Biochemist: The target is RF-1 peptide chain release factor, of viral origin, possibly a single domain. What kind of site does our minibinder face?

Target sequence: MRIVHPPSGAVGESQEERSQLQNKKTAFRRMAESSKFQLWLKRQVANDDLIKAQVEREMWPVNLKTEVQEDGKWVEKTDRELT

Starting binder: QAARAPLSFEDAFELITLALLVNLFFPGAAPLLRRLLRLIVGAVSRARARYRLRRLRELIDESESEAEFMRRLREFVEREERRQRREEEELARQ

In silico complex, binder last:
């Protein structure tokens, strides 16, 4: 399973866990720990210290893409397809 | 007159990371999460903001289903919204 954060280009992958849920957790953790994500986030916070801009960050949850490996390639899944 | 303490970089980083995590695992909770994010960003003190952030982390860790998470999160958000209104009214009177 692969979690992609397109605004930063950050990616986390996991295929070694026993369940798809565990792979999703590990992939997210790897994406969030990546240097691309952390550098992108530091630029966002450093460039905008206003309270209004901090509220605008609640829009970040819609910026994730979930991909699953099907037939040797990564396929994007929507929230509905994964429920 | 929002007497709001700004979040530290570390708190903002955790908040955004936890928000992304909720959207990934508990997507049905998005409206409740938005309400909680407003409470954290708009908290009257840094201590209150950090408390609300800690509770979000705990609720994510403790909840084993979206329904459980949403129920517990709704209860917490409603309680904190009432507290926020009282605190804001108190500041306006001083």
């Amino acid at each position: 399973m692969r979690i992609v954060h397109p605004p930063s280009g950050a990616v986390g992958e996991s295929q070694e866990e026993r369940s798809q849920l565990q792979n999703k957790k590990t992939a997210f953790r790897r994406m969030a720990e990546s240097s691309k994500f952390q550098l992108w986030l530091k630029r966002q916070v450093a460039n905008d210290d206003l309270i209004k801009a901090q509220v605008e960050r609640e829009m970040w949850p819609v910026n994730l893409k979930t991909e699953v490996q099907e037939d040797g390639k990564w396929v994007e899944k929507t929230d509905r397809e994964l429920t | 007159q929002a007497a709001r303490a700004p979040l530290s970089f570390e708190d903002a980083f955790e908040l955004i990371t936890l928000a992304l995590l909720v959207n990934l695992f508990f997507p049905g909770a998005a409206p409740l999460l938005r309400r909680l994010l407003r409470l954290i960003v708009g908290a009257v003190s840094r201590a209150r903001a950090r408390y609300r952030l800690r509770r979000l982390r705990e609720l994510i860790d403790e909840s084993e289903s979206e329904a459980e998470f949403m129920r517990r999160l709704r209860e917490f958000v409603e309680r904190e919204e009432r507290r926020q209104r009282r605190e804001e009214e108190e500041l306006a009177r001083q």

Structural biologist: A mostly helical surface, mixing hydrophobic and charged side chains. Every structure and binding outcome here is computed, not measured.

Biochemist: What happens to affinity when I16F/L21A goes into the starting binder?

Structural biologist: Predicted affinity rises, making this the running best. Both changes sit in helix 1. Position 16 keeps target L41 and trades W60 for Q54, while the smaller A21 still touches target F28, which binder F25 now reaches too. Alanine may make room, but neither change is isolated here.

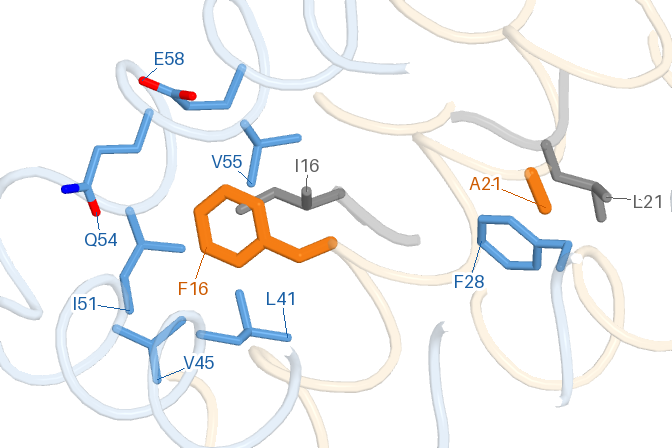
I16F/L21A near target F28, L41 and Q54, with old side chains gray, new ones orange and target residues blue. The close-ups each come from a single predicted structure, whose polar contacts are dashed; only those that persist from model to model count as bonds in the text.

Biochemist: Is binding lower or higher after N23W?

Structural biologist: Far lower, by prediction. Binder N23, in helix 1, hydrogen-bonds to the backbone of target M59 and rests against W60. With tryptophan, no reliable pose emerges, perhaps because a bulky ring cannot reproduce that close polar fit.

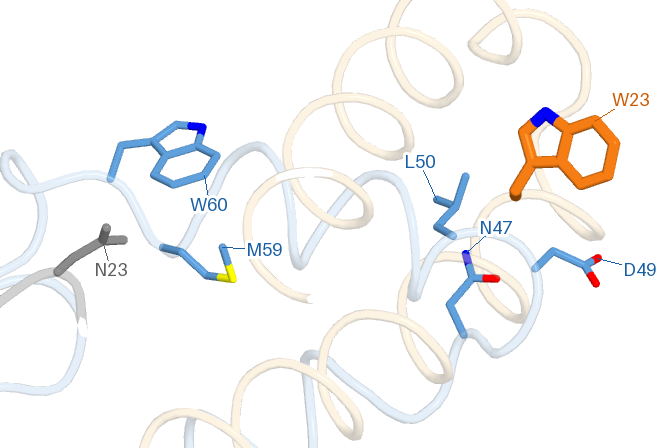
N23W overlaid on the earlier pose, with target M59 and W60.

Biochemist: Would you expect R34W to help the binder engage?

Structural biologist: No, it is expected to hinder engagement severely. Binder R34, in helix 2, only grazes target W60, yet the variant cannot be placed with confidence. That faint contact doesn't explain so large a loss.

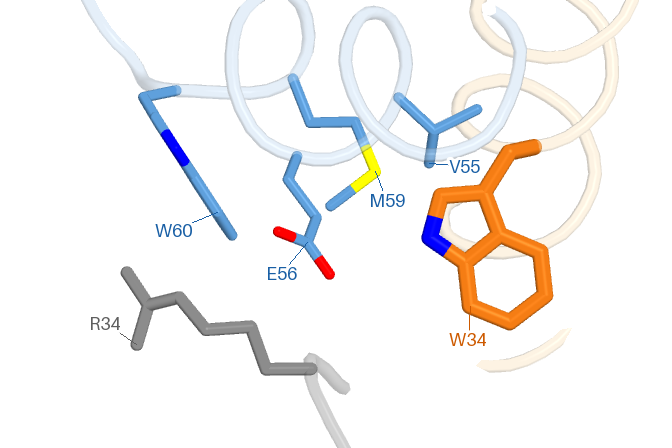
R34W overlaid on the earlier pose, with target M59 and W60.

Biochemist: Does F25N make it bind better?

Structural biologist: No, it is predicted to bind worse. The ring, at the end of helix 1, lies across target L21, K24, K25 and F28; asparagine keeps only L21. Lysine stems are hydrocarbon, so this patch probably prefers a nonpolar partner.

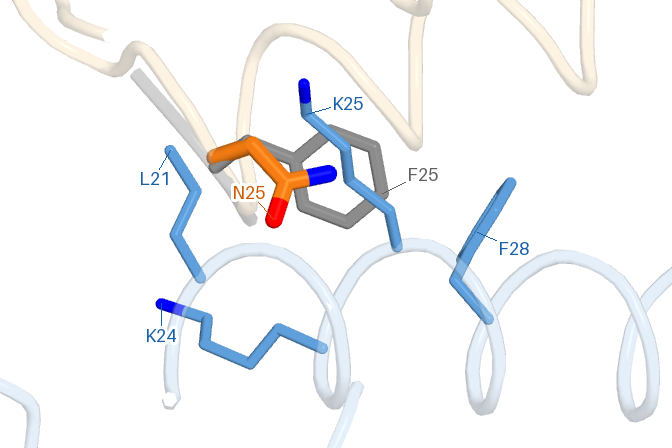
F25N beside target L21, K24, K25 and F28.

Biochemist: Would leaving T17M/A21V off the panel mean missing a better binder?

Structural biologist: No, modelled binding declines sharply. Both helix 1 residues sit against target F28, and enlarging them leaves no trustworthy pose. Crowding is plausible, though either change could be responsible.

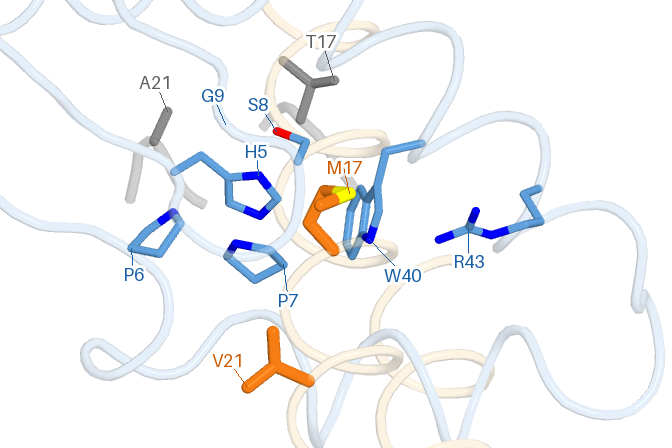
T17M/A21V overlaid on the earlier pose, with target H5, P6 and W40.

Biochemist: Is the F9R variant worse at binding than the running best?

Structural biologist: No, it is predicted to be better, and we carry it forward. F9, early in helix 1, lies against target K42 and V45, which arginine merely brushes. Meanwhile, binder F13 gains target V45 and binder F16 gains target E58. The benefit may come from the helix settling differently.

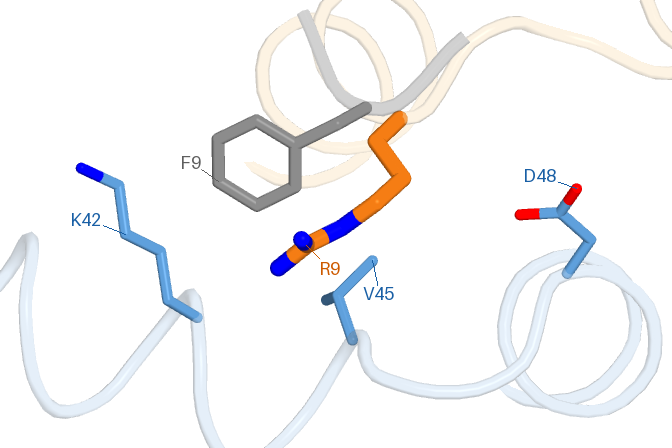
F9R beside target K42, V45 and D48.

Biochemist: What does F16W/A21I do to affinity?

Structural biologist: Computed affinity falls steeply. Binder F16 nestles among target W40, L41, V45, Q54, V55 and E58, and binder A21 meets target F28. With both enlarged, there is no convincing pose. Either spot may be overfilled.

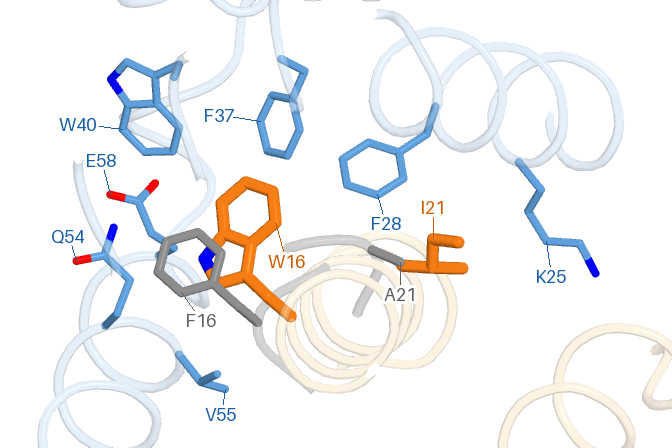
F16W/A21I with target F28, F37, W40 and Q54.

Biochemist: And after F13E/F16I, is binding lower or higher?

Structural biologist: Higher in the prediction, so this becomes the running best. In helix 1, E13 preserves the ring's contacts with target L41 and V45 while forming a salt bridge with K42. Position 16 returns to isoleucine, retaining target W40, L41 and Q54. The charge pairing looks useful, but the credit belongs to the two changes together.

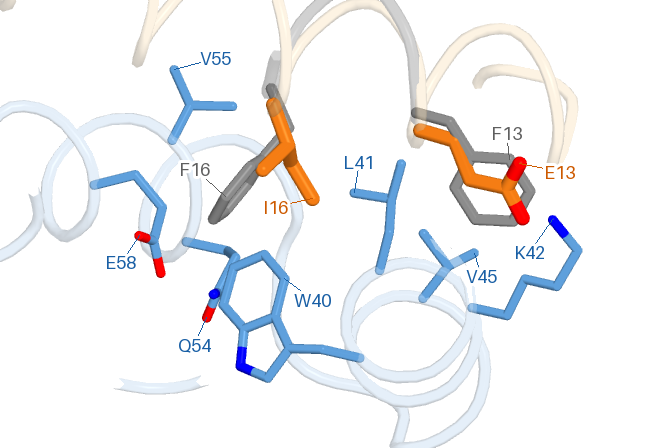
F13E/F16I beside target W40, L41, K42 and V45.

Biochemist: Should P27I help engagement?

Structural biologist: No, it is predicted to hinder it badly. Binder P27 scarcely reaches target D79, and with isoleucine the pose becomes uncertain. The contacts explain little; proline's rigid backbone may shape the start of helix 2.

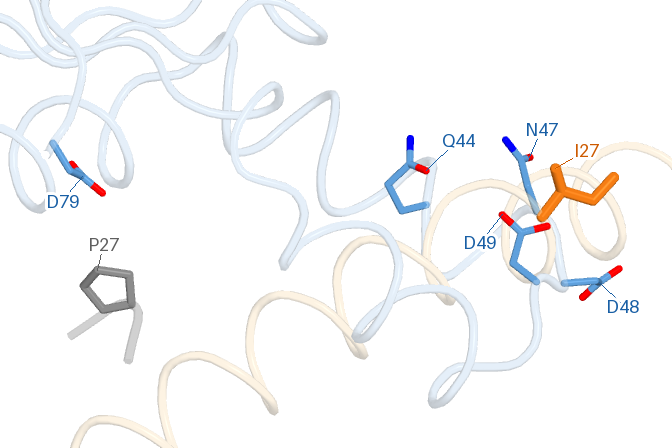
P27I overlaid on the earlier pose, with target Q44, N47 and D79.

Biochemist: Does L15M improve binding?

Structural biologist: No, predicted binding stays about the same, so leucine remains. From helix 1, it presses on target V55, whereas methionine skims I51 and V55. This position seems to tolerate a looser hydrophobic contact.

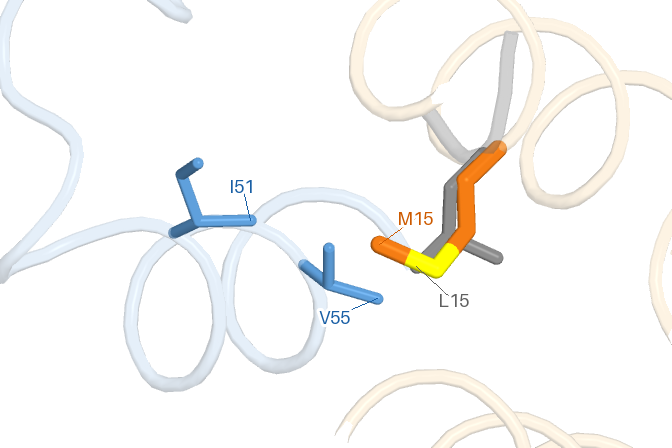
L15M beside target I51 and V55.

Biochemist: If I skip A12I/D61P, do I miss a better binder?

Structural biologist: No, computed binding declines. Position 12, in helix 1, touches target V45 and I51 either way. In helix 3, binder positions 60 and 61 both lose backbone hydrogen bonds to target K25. Proline may distort that stretch, though the added bulk at 12 could also matter.

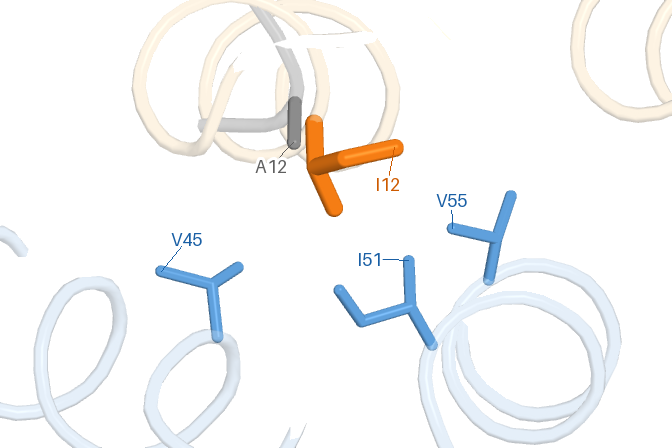
A12I beside target V45, I51 and V55.

Biochemist: Is the L24G variant worse than the running best?

Structural biologist: No, their predicted binding is comparable, and leucine stays. This helix 1 side chain contacts target I3, K24, F28 and L64, while glycine makes only a backbone hydrogen bond to K24. That bond may compensate, or the packing may matter less than it appears to.

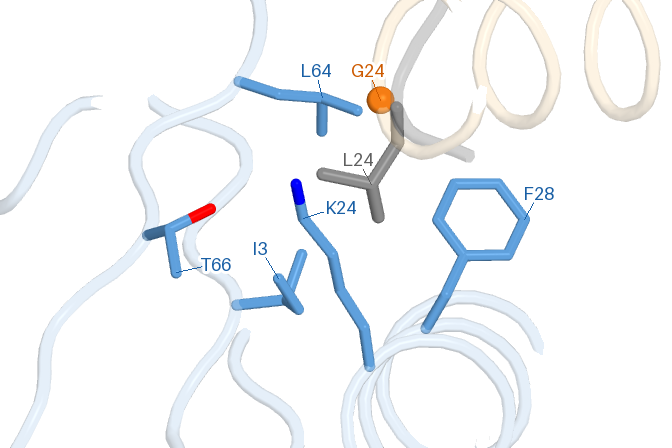
L24G beside target I3, K24, F28 and L64.

Biochemist: What happens to affinity with I16A/F26L?

Structural biologist: Predicted affinity drops a long way. Alanine gives up target W40, L41 and Q54 for W60, and binder loop residue 26 loses target L21. Binder R9, A12 and L15 shed contacts too, suggesting that helix 1 shifts. Neither change can be blamed alone.

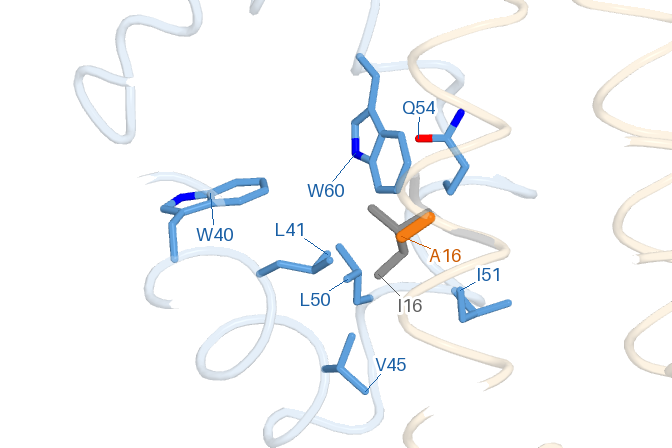
I16A with target W40, L41, Q54 and W60.

Biochemist: Is binding lower or higher with E13R/L33Q?

Structural biologist: Neither; it is modelled as essentially the same, and we keep neither change. Arginine loses the salt bridge but lies against target L41, K42 and V45. In helix 2, glutamine loosens the contact with target M59. The salt bridge therefore looks dispensable.

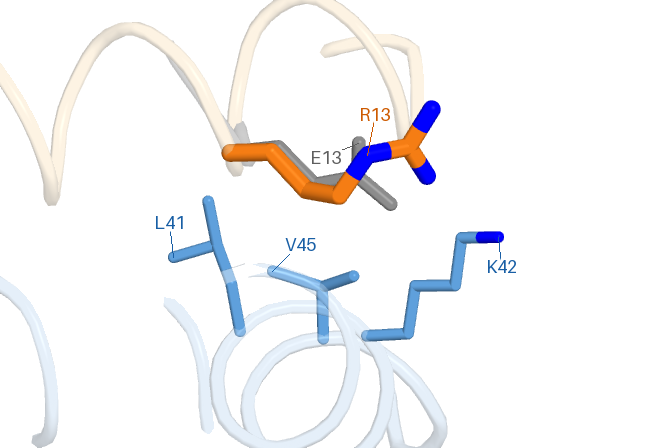
E13R beside target L41, K42 and V45.

Biochemist: Would you expect R34L/L37F to help?

Structural biologist: No, predicted engagement seems unaffected, so the running best stands. In helix 2, position 34 still meets target M59, and position 37 still meets target K52, V55 and E56. The new side chains apparently do the same jobs.

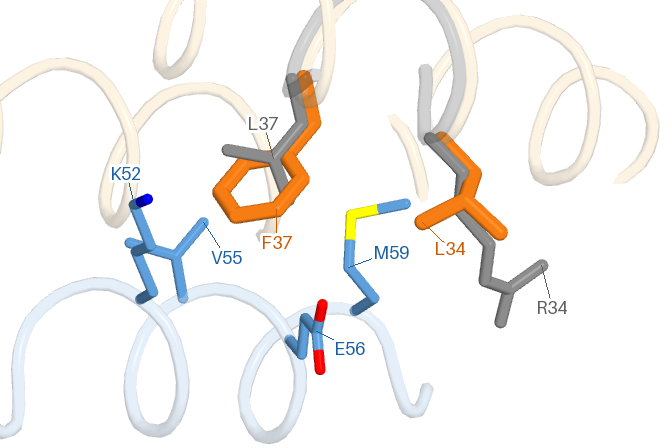
R34L/L37F beside target K52, V55, E56 and M59.

Biochemist: Does E13R/F25L make it bind better?

Structural biologist: No, computed binding stays about level, and the variant is set aside. Arginine again swaps the salt bridge for packing. Binder L25 loses target F28 but keeps L21, K24 and K25. Given the asparagine result, hydrophobic character probably matters more here than a ring.

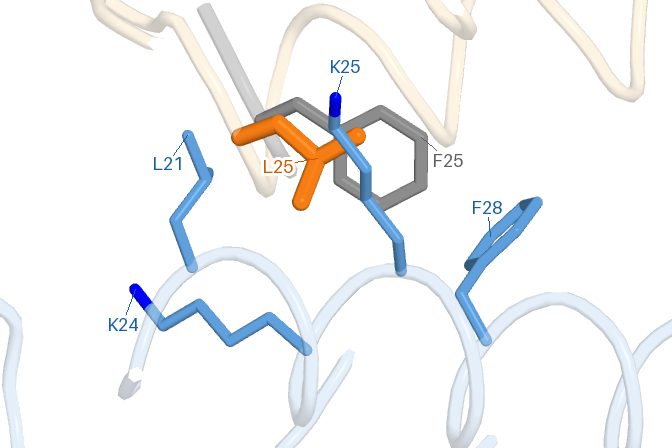
F25L beside target L21, K24, K25 and F28.

Biochemist: Which design comes out best overall?

Structural biologist: The one carrying F9R/F13E/L21A, with position 16 back at isoleucine. It is predicted to bind far better than the start, with a confidently modelled interface.

Final binder: QAARAPLSREDAEELITLALAVNLFFPGAAPLLRRLLRLIVGAVSRARARYRLRRLRELIDESESEAEFMRRLREFVEREERRQRREEEELARQ

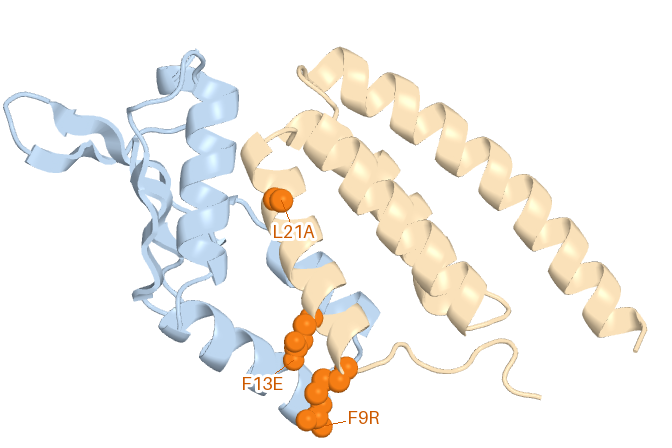
The final complex, with the target pale blue, the binder pale orange and side chains that differ from the start as orange spheres.

Biochemist: So what does this target want from a binder?

Structural biologist: The predictions favor a largely hydrophobic face on helix 1: isoleucine or phenylalanine at 16 against target L41, L20 against target F28 and F37, and phenylalanine or leucine at 25 along the target's lysine stems. They favor small residues at binder positions 17 and 21, asparagine at 23 to bond with the target backbone, and arginine over phenylalanine at 9. Position 13 accepts a long side chain of either charge. Helix 2 adds packing from target K52 to M59, and the helix 3 backbone bonds to target K25.

Binder positions 15, 24, 33 and 37 appear to have some latitude. The predictions disfavor tryptophan at 23 or 34, asparagine at 25 and isoleucine in place of P27. On the weaker evidence of paired changes, they also argue against tryptophan or alanine at 16, proline at 61, and extra bulk at 17 and 21, where the binder meets target F28.